Antibody Recognition of a Winged Helix-Turn-Helix Domain Protein

Target, a winged helix-turn-helix domain-containing protein from Pseudomonadota: MGNSKQSKCYNISLTAQRSRILSWLSEGKTLTTFQARNKLEIMHPSGRVLELRQRGWNIKTDWTTELSPEGVAHRVAKYFLAGGRNDA

Starting antibody Fv, heavy chain (HC) then light chain (LC): VH: QVQLVESGGGSVQPGRSLRLSCEASGFTLSSYAMHWVRQPPGKGLEWVSSINPDGSSTAYADSVKGRFTISRDNARNSLYLQMNSLRLEDTAFYYCAKSLDPNRYFSFLLEYWGQGTLVTVSS VL: QSVLTQPPSASGTPGQRVTISCSGSSSISVGTSFYWYQQLPGTAPKLLIYRNSERPSGVPDRFSGSRSGTSASLAISGLRSEDEADYYCAAIDFSRGIHYVFGTGTKVTVL

Backbone model:
Amino acid sequence: MGNSKQSKCYNISLTAQRSRILSWLSEGKTLTTFQARNKLEIMHPSGRVLELRQRGWNIKTDWTTELSPEGVAHRVAKYFLAGGRNDA
Amino acid sequence: QVQLVESGGGSVQPGRSLRLSCEASGFTLSSYAMHWVRQPPGKGLEWVSSINPDGSSTAYADSVKGRFTISRDNARNSLYLQMNSLRLEDTAFYYCAKSLDPNRYFSFLLEYWGQGTLVTVSS
Amino acid sequence: QSVLTQPPSASGTPGQRVTISCSGSSSISVGTSFYWYQQLPGTAPKLLIYRNSERPSGVPDRFSGSRSGTSASLAISGLRSEDEADYYCAAIDFSRGIHYVFGTGTKVTVL
Repeated sequence: MGNSKQSKCYNISLTAQRSRILSWLSEGKTLTTFQARNKLEIMHPSGRVLELRQRGWNIKTDWTTELSPEGVAHRVAKYFLAGGRNDA
Repeated sequence: QVQLVESGGGSVQPGRSLRLSCEASGFTLSSYAMHWVRQPPGKGLEWVSSINPDGSSTAYADSVKGRFTISRDNARNSLYLQMNSLRLEDTAFYYCAKSLDPNRYFSFLLEYWGQGTLVTVSS
Repeated sequence: QSVLTQPPSASGTPGQRVTISCSGSSSISVGTSFYWYQQLPGTAPKLLIYRNSERPSGVPDRFSGSRSGTSASLAISGLRSEDEADYYCAAIDFSRGIHYVFGTGTKVTVL
């Protein structure tokens, strides 16, 4: 049995992961790290976003602060597409 | 209540230009990405161009890049397609289309389409 | 160059299930979402399925979408005469910026 599940999760095609992010964002939605992991099966979304930015995609981060039920403040990153690749 | 009305189509010779307009009503144009899609008579759909809500970012199909320019005048609720150096293969119905989600930079959920305007390129 | 290939036609009798395939060329990423549009005769296209399998409000649940790899499928269960239309898949090709690609189209006939 192929029991390299952690390797398989990490080794999922990076091109496919970047495409899933772009597909999500191109539908007008923001993407949090939680959504990337749980909805898109992307364990390292910040790395994928960095790669997309390096490829010329205009992806911005909107930071907000949310309180947990215990009252602890957490910074929450939301990614969004501000324009297409190589925007003029 | 949402309406998109294309105009500016007609018959022209190859190498000439036309400007298509799309007048929007029933919604705030500036909140939505907008698109042009064409369909040659009796044939399939082909995406032409897209523009984000504030007009700062555009995209074009390879077949029209360098010849067509999409633009918007949000104050007039109008979308435009300037078509230069027209070719026989540009003959088609041209639809404008509105994305579903407001206030997003790009969204390819083409919720509402106009009825189209016919462009015929022939010698 | 991105191509989404569909069979040119499909047919069924009322009540049958009809499926339409959509095969992406190698430039279509396996992570790309698929959309489906219905075009009734003499009308503009209508969004039928988005994000592979989601239905907009007002689209009956007898329309369903799925994807596998670079391919997508639309299924029409309980086929009705009003389903006679042209059907187009669509996807975004991100390899050269945002390039929207429509499939070659499938004419569905109700026998």

Winged helix-turn-helix domains are best known as DNA-binding folds. The structures and outcomes described here are all computed, not measured, and none of them is an experimental finding. Residues are numbered sequentially along each chain.

The site on the target combines a helix face (Ser19, Leu22, Ser23, Ser26), the loop that follows it (Glu27 to Lys29), Trp57, Phe80 on a strand, and a loop stretch from Gly83 to Arg85. In the starting model, the light chain covers the helix and Trp57: LC Phe94 lies against Leu22, Ser23, Ser26 and Trp57, while LC Tyr35 and LC Arg51 both engage Glu27. The heavy chain reaches Phe80 through HC Tyr105 and the glycines through HC Ser57 and HC Phe106. Each trial below changes the best design so far, which at the outset is the starting antibody.

Trial 1. The mutation is LC G31L, in CDR-L1. Gly31 makes only light contact with the target's Ala16, Ser19, Arg20 and Ser23. Judged against the best design so far, the G31L variant's hold on the target is predicted to be looser, so the mutation is dropped. The model finds no reliable placement for Leu31. A likely reason is size: the larger side chain may crowd a spot where glycine fits closely.

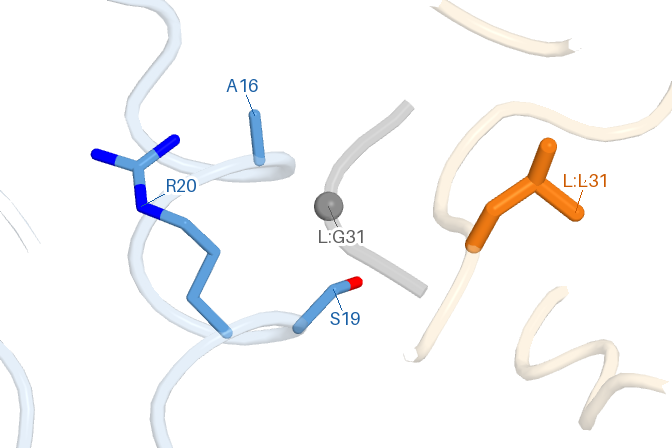
LC G31L near target residues Ala16, Ser19 and Arg20, with the old side chain gray, the new one orange and the target's residues blue; the variant is laid onto the earlier design's pose. Only one of the repeated predictions is pictured each time, with dashes for its possible hydrogen bonds; the text goes by what most predictions agree on, which may be fewer bonds.

Trial 2. Two CDR-L3 mutations come together, LC F94M/R96Y. Phe94 rests on the target's Leu22, Ser23, Ser26 and Trp57; Arg96 only grazes Arg85. The F94M/R96Y variant is predicted to show weaker binding than the best design so far, which is kept. Neither new side chain is placed with confidence. Losing the aromatic ring beside Trp57 may contribute, but the pair cannot be separated.

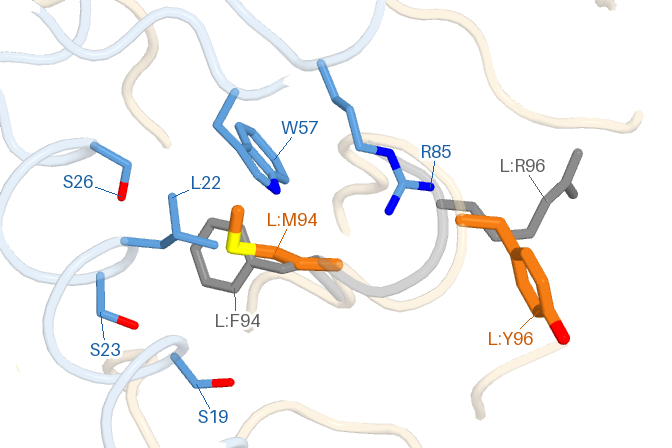
LC F94M/R96Y, laid onto the earlier design's pose, near target residues Leu22, Ser23, Trp57 and Arg85.

Trial 3. The mutation is LC G97N, also in CDR-L3, where Gly97 lightly touches the target's Trp57 and Arg85. Swap in G97N and the binder ends up, by prediction, binding just like the best design so far; the mutation is not carried forward. Asn97 does gain contacts, with its side chain hydrogen-bonding to the backbone of Arg85 and lying against that residue. The contacts do not explain why this brings no predicted benefit.

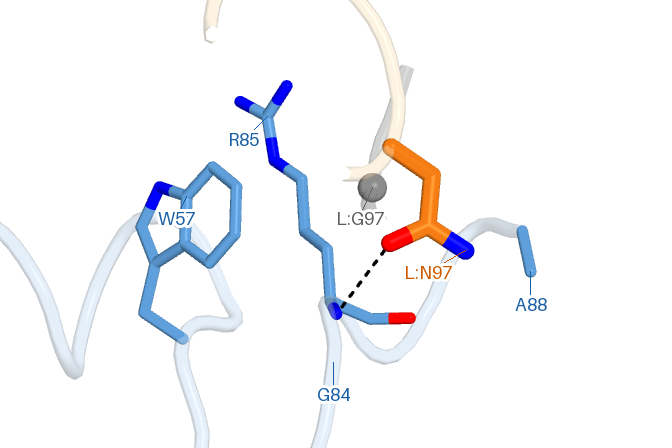
LC G97N near target residues Trp57, Gly84 and Arg85.

Trial 4. The mutations are HC S57R in CDR-H2 and LC G31D in CDR-L1. The side chain of HC Ser57 hydrogen-bonds to the backbone of the target's Gly84, and LC Gly31 again sits lightly by the helix. Judged against the best design so far, the S57R/G31D variant's hold is predicted to be looser, and neither mutation is kept. Both new residues lack a dependable pose. A positive charge at HC 57 may be unwelcome near the target's Arg85, though LC G31D could equally be at fault.

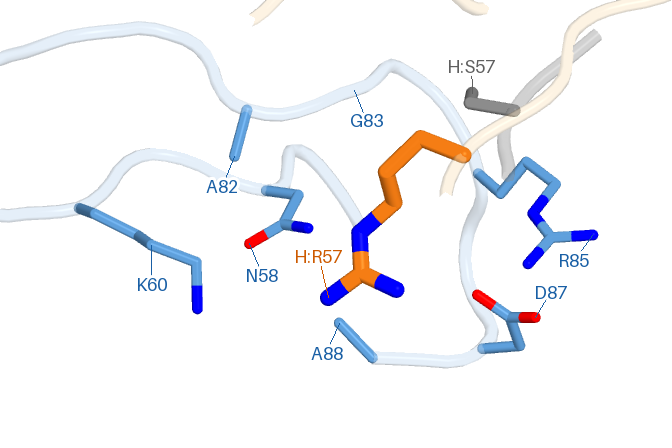
HC S57R near target residues Ala82, Gly83 and Arg85.

Trial 5. Two CDR-H3 mutations are made, HC Y105W/F106I. Tyr105 lies against the target's Phe80, and Phe106 against Gly83 and Gly84. The Y105W/F106I variant is predicted to show weaker binding than the best design so far, which stands. The model cannot place either replacement securely. Tryptophan is still aromatic but bulkier than tyrosine, so a poorer fit is possible; the contacts do not settle which mutation matters.

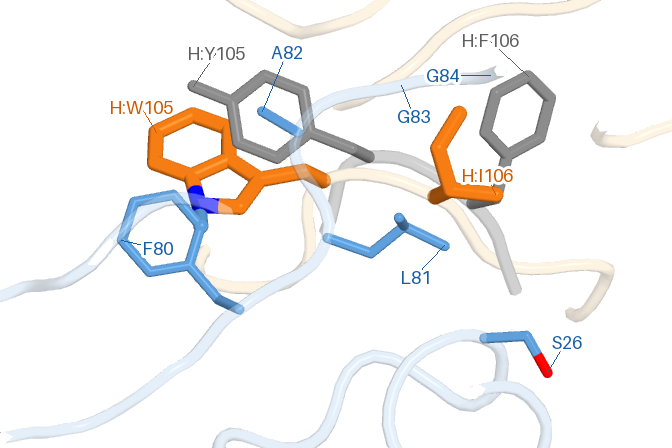
HC Y105W/F106I near target residues Phe80, Gly83 and Gly84.

Trial 6. Two more CDR-H3 mutations are made, HC D101R/N103T. Asp101 only brushes the target's Glu27, and Asn103 has no lasting contact. Swap in D101R/N103T and the binder ends up, by prediction, a stronger binder; it becomes the best design so far. Thr103 now hydrogen-bonds through its side chain to the backbone of Gly28 and lies against it, while Arg101 holds nothing steadily. The hydrogen bond from HC Ser57 to Gly84 is lost, as is the packing of LC Arg51 on Glu27. The Thr103 contact may explain the gain, though the part played by D101R is not isolated.

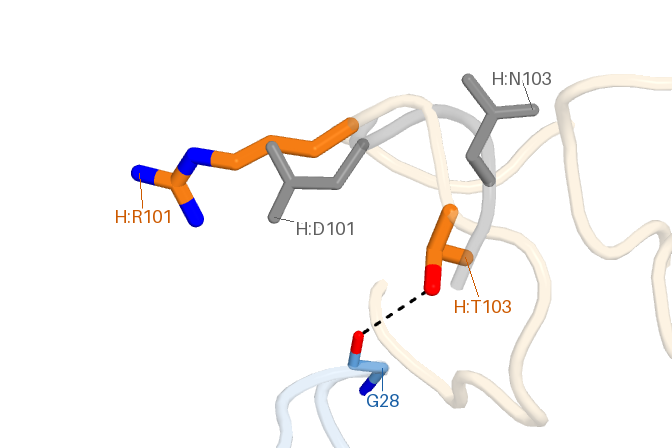
HC D101R/N103T near target residue Gly28, with the old binder laid onto the new pose.

Trial 7. The light chain takes two mutations, R51Y in CDR-L2 and F94Q in CDR-L3. Arg51 forms a salt bridge with the target's Glu27, although Lys29 is a like charge close by; Phe94 covers Leu22, Ser23 and Trp57. Judged against the best design so far, the R51Y/F94Q variant's hold is predicted to be far looser, and it is set aside. Neither new residue has a trusted position. The variant gives up both a charge pairing and an aromatic surface, a plausible combined cause.

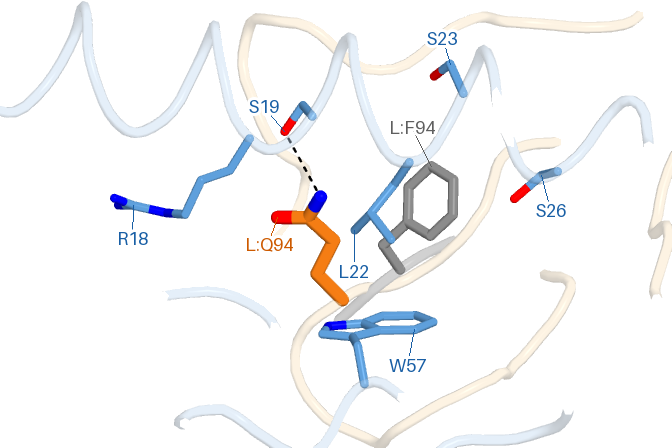
LC F94Q near target residues Leu22, Ser23, Ser26 and Trp57.

Trial 8. The mutations are LC T32S/F94I. Thr32 makes slight contact with the target's Ser19 and Ser23, while Phe94 holds its place over Leu22, Ser23 and Trp57. The T32S/F94I variant is predicted to show weaker binding than the best design so far, which is unchanged. The model is unsure of both new side chains. Isoleucine is greasy but not aromatic, so the missing ring is a reasonable suspect, with T32S not excluded.

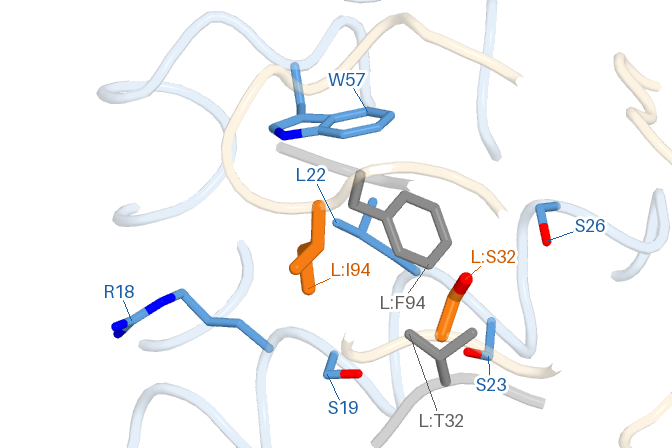
LC F94I/T32S near target residues Ser19, Leu22, Ser23 and Trp57.

Trial 9. The mutations are HC R104L in CDR-H3 and LC Y35H in CDR-L1. HC Arg104 forms a salt bridge with the target's Asp62, and LC Tyr35 hydrogen-bonds to Glu27. Swap in R104L/Y35H and the binder ends up, by prediction, a far weaker binder; neither mutation is kept. No firm pose emerges for Leu104 or His35. Leucine carries no charge to pair with Asp62, which probably costs something, but the share due to Y35H is unknown.

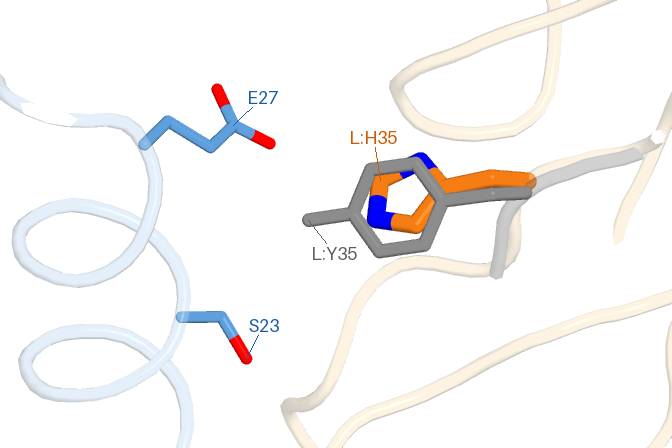
LC Y35H, laid onto the earlier design's pose, near target residues Ser23 and Glu27.

Trial 10. The mutation is HC S57F, alone. Ser57 now makes only faint contact with the target's Ala82 and Gly83. Judged against the best design so far, the S57F variant's hold is predicted to be firmer, and it becomes the new best. Phe57 lies against Gly83 and Gly84. The likely reason is that a broad aromatic side chain covers this small-residue surface better than serine can.

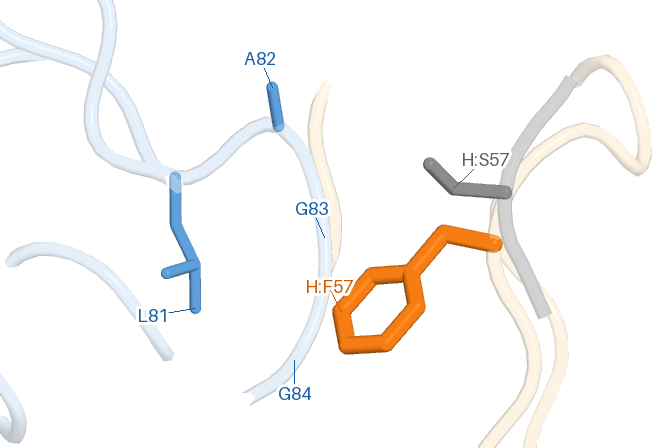
HC S57F near target residues Leu81, Ala82, Gly83 and Gly84.

Trial 11. The mutations are HC F106I and LC Y35E. HC Phe106 now shares a backbone-to-backbone hydrogen bond with the target's Gly28, and LC Tyr35 hydrogen-bonds to Glu27. The F106I/Y35E variant is predicted to show far weaker binding than the best design so far, which is retained. Neither replacement is confidently positioned. Placing glutamate near Glu27 sets two negative charges close together, a likely source of trouble, though F106I changes at the same time.

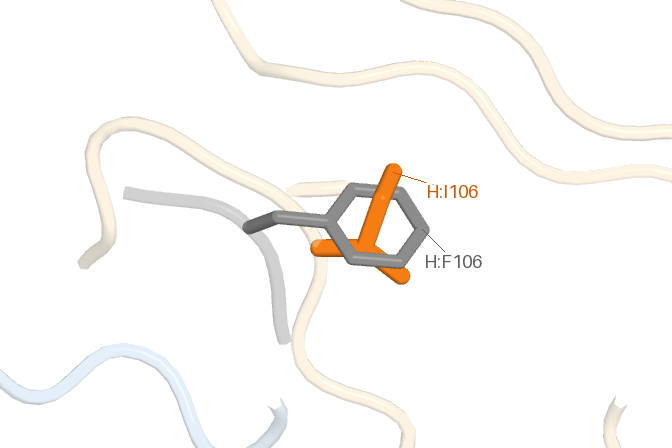
HC F106I, laid onto the earlier design's pose, with no target residue close enough to be drawn.

Trial 12. The mutations are HC F57M and LC S95P. HC Phe57 covers the target's Gly83 and Gly84, and the backbone of LC Ser95 hydrogen-bonds to Arg85. Swap in F57M/S95P and the binder ends up, by prediction, a far weaker binder, so the best design so far remains. Confidence is lacking for both new residues. Proline's rigid ring may disturb the backbone contact, and methionine lacks phenylalanine's flat ring; the two effects are not separated.

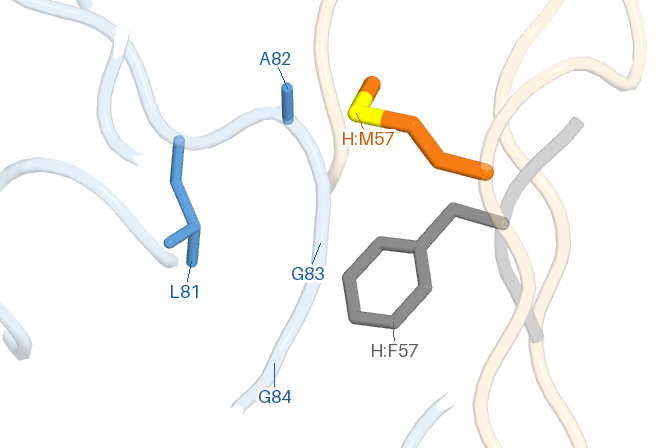
HC F57M near target residues Leu81, Ala82, Gly83 and Gly84.

Trial 13. The heavy chain takes F57S/Y105R. Phe57 covers the target's Gly83 and Gly84, while Tyr105 lies against Gly28, Thr30 and Phe80. Judged against the best design so far, the F57S/Y105R variant's hold is predicted to be far looser, and it is discarded. The model commits to neither new side chain. Both mutations remove an aromatic ring from the interface, which may be the common cause.

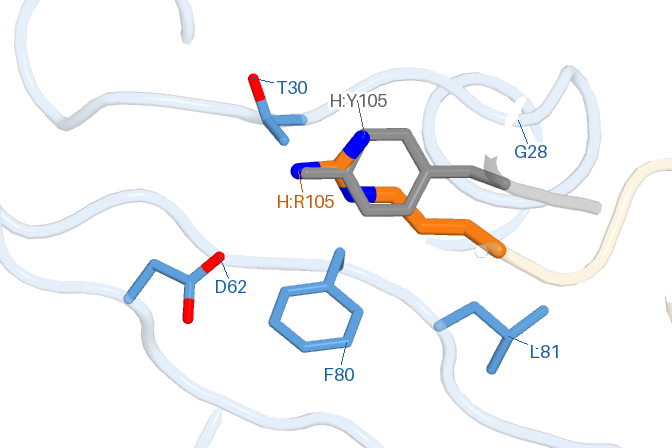
HC Y105R near target residues Gly28, Thr30, Asp62 and Phe80.

Trial 14. The mutations are HC F57S and LC F94L. HC Phe57 sits on the target's Gly83 and Gly84, and LC Phe94 on Leu22, Ser23 and Trp57. The F57S/F94L variant is predicted to show far weaker binding than the best design so far, which stays in place. Neither substitution yields a credible pose. Again two aromatic rings go at once, and their separate costs cannot be read.

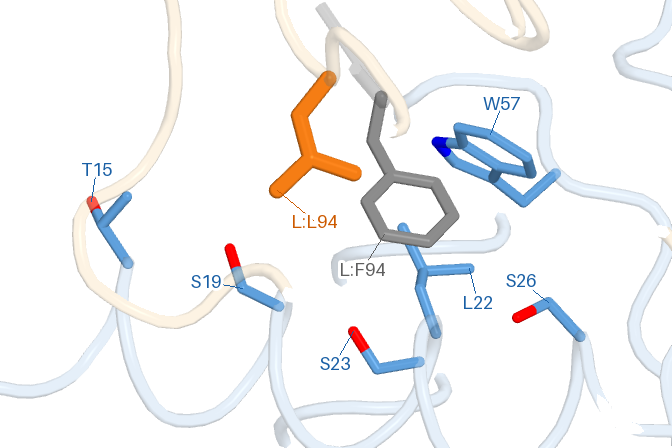
LC F94L near target residues Leu22, Ser23, Ser26 and Trp57.

Trial 15. Two CDR-L3 mutations are made, LC G97N/H99Q. Gly97 lightly touches the target's Trp57 and Arg85; His99 has no steady contact. Swap in G97N/H99Q and the binder ends up, by prediction, a stronger binder, now the best design so far. Asn97 hydrogen-bonds through its side chain to the backbone of Arg85 and lies against it, while Gln99 still touches nothing steadily. Elsewhere, LC Arg96 gains a backbone hydrogen bond to Arg85, LC Tyr35 packs against Glu27, and HC Phe57 reaches Ala82. The added polar contact at Arg85 may help, but G97N alone made no predicted difference in the starting design, so the credit stays open.

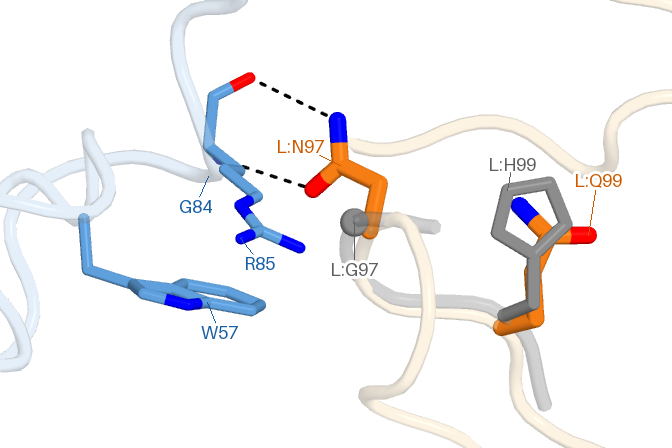
LC G97N/H99Q near target residues Trp57, Gly84 and Arg85.

Trial 16. The mutations are HC F106I and LC S33N. HC Phe106 shares a backbone-to-backbone hydrogen bond with the target's Gly28, and the backbone of LC Ser33 hydrogen-bonds to Ser23. Judged against the best design so far, the F106I/S33N variant's hold is predicted to be firmer, and it takes over as the best. Ile106 keeps its backbone bond. Asn33 keeps its own too, and adds packing on Ser23 and a hydrogen bond to Glu27; HC Phe108 now packs on Ser26. Asparagine's larger polar side chain plausibly helps, though F106I may also contribute.

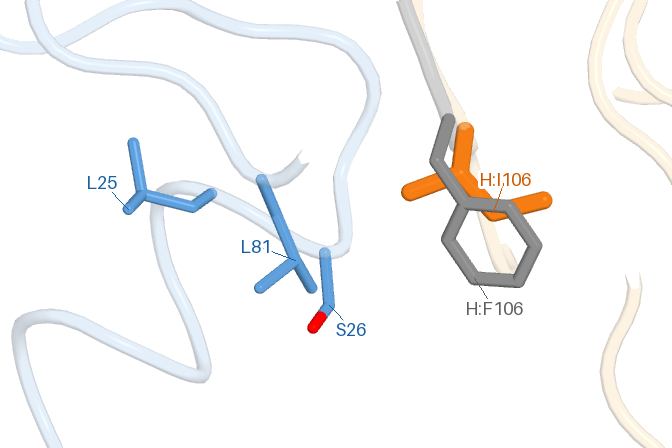
HC F106I near target residues Leu25, Ser26 and Leu81.

Trial 17. Two CDR-L3 mutations are made, LC F94A/S95W. Phe94 covers the target's Leu22, Ser23 and Trp57, and the backbone of Ser95 hydrogen-bonds to Arg85. The F94A/S95W variant is predicted to show far weaker binding than the best design so far, which is kept. Both new residues are left without a convincing pose. Alanine is too small to replace the ring's coverage, and bulky tryptophan may disturb its neighbors; either could matter.

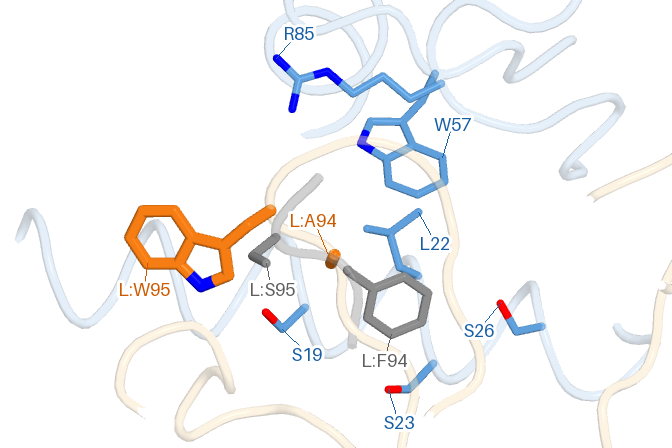
LC F94A/S95W near target residues Leu22, Ser23, Trp57 and Arg85.

The overall best is the design from trial 16, which carries HC S57F/D101R/N103T/F106I and LC S33N/G97N/H99Q. It is predicted to bind far more strongly than the starting antibody.

Final design, heavy chain then light chain: VH: QVQLVESGGGSVQPGRSLRLSCEASGFTLSSYAMHWVRQPPGKGLEWVSSINPDGSFTAYADSVKGRFTISRDNARNSLYLQMNSLRLEDTAFYYCAKSLRPTRYISFLLEYWGQGTLVTVSS VL: QSVLTQPPSASGTPGQRVTISCSGSSSISVGTNFYWYQQLPGTAPKLLIYRNSERPSGVPDRFSGSRSGTSASLAISGLRSEDEADYYCAAIDFSRNIQYVFGTGTKVTVL

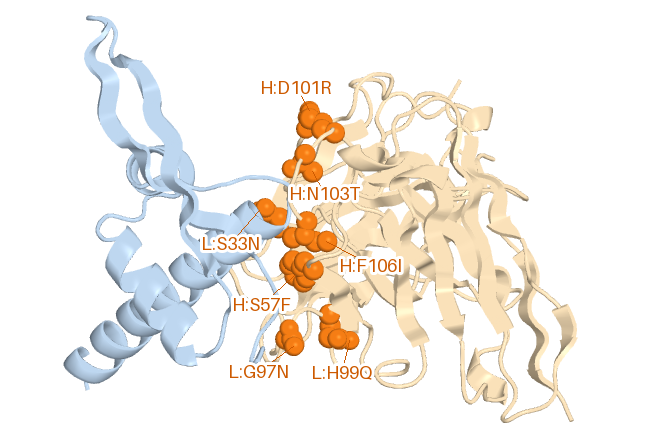
The whole final complex, with the target pale blue, the binder pale orange and the side chains that differ from the start shown as orange spheres.

What this target wants from a binder, as far as the predictions show, is aromatic coverage over Trp57, Phe80 and the glycine loop, joined by well-placed polar contacts. At HC 57, phenylalanine over Ala82 to Gly84 is favored, and this is the clearest lesson because S57F was tried alone. At LC 94, the predictions favor keeping phenylalanine against Leu22, Ser23 and Trp57: methionine, glutamine, isoleucine, leucine and alanine all appear in variants predicted to be weaker, though always beside another mutation. HC Tyr105 also looks worth keeping against Phe80, with the same caution.

Glu27 appears to favor partners that are positively charged or can hydrogen-bond, here LC Arg51, Tyr35 and Asn33; a negative charge near it is probably best avoided, though LC Y35E was tried only alongside another mutation. HC Arg104 suits Asp62, and HC Thr103 suits the backbone of Gly28. Near Arg85, LC Ser95 is probably best left alone, since both proline and tryptophan there accompany large predicted losses, while Asn97 adds contacts of uncertain value. LC Gly31 is best kept small: leucine alone is predicted to loosen the hold, and aspartate appears in another variant predicted to be weaker. HC 106 tolerates isoleucine in the final design, so its backbone bond to Gly28 may matter more than its ring.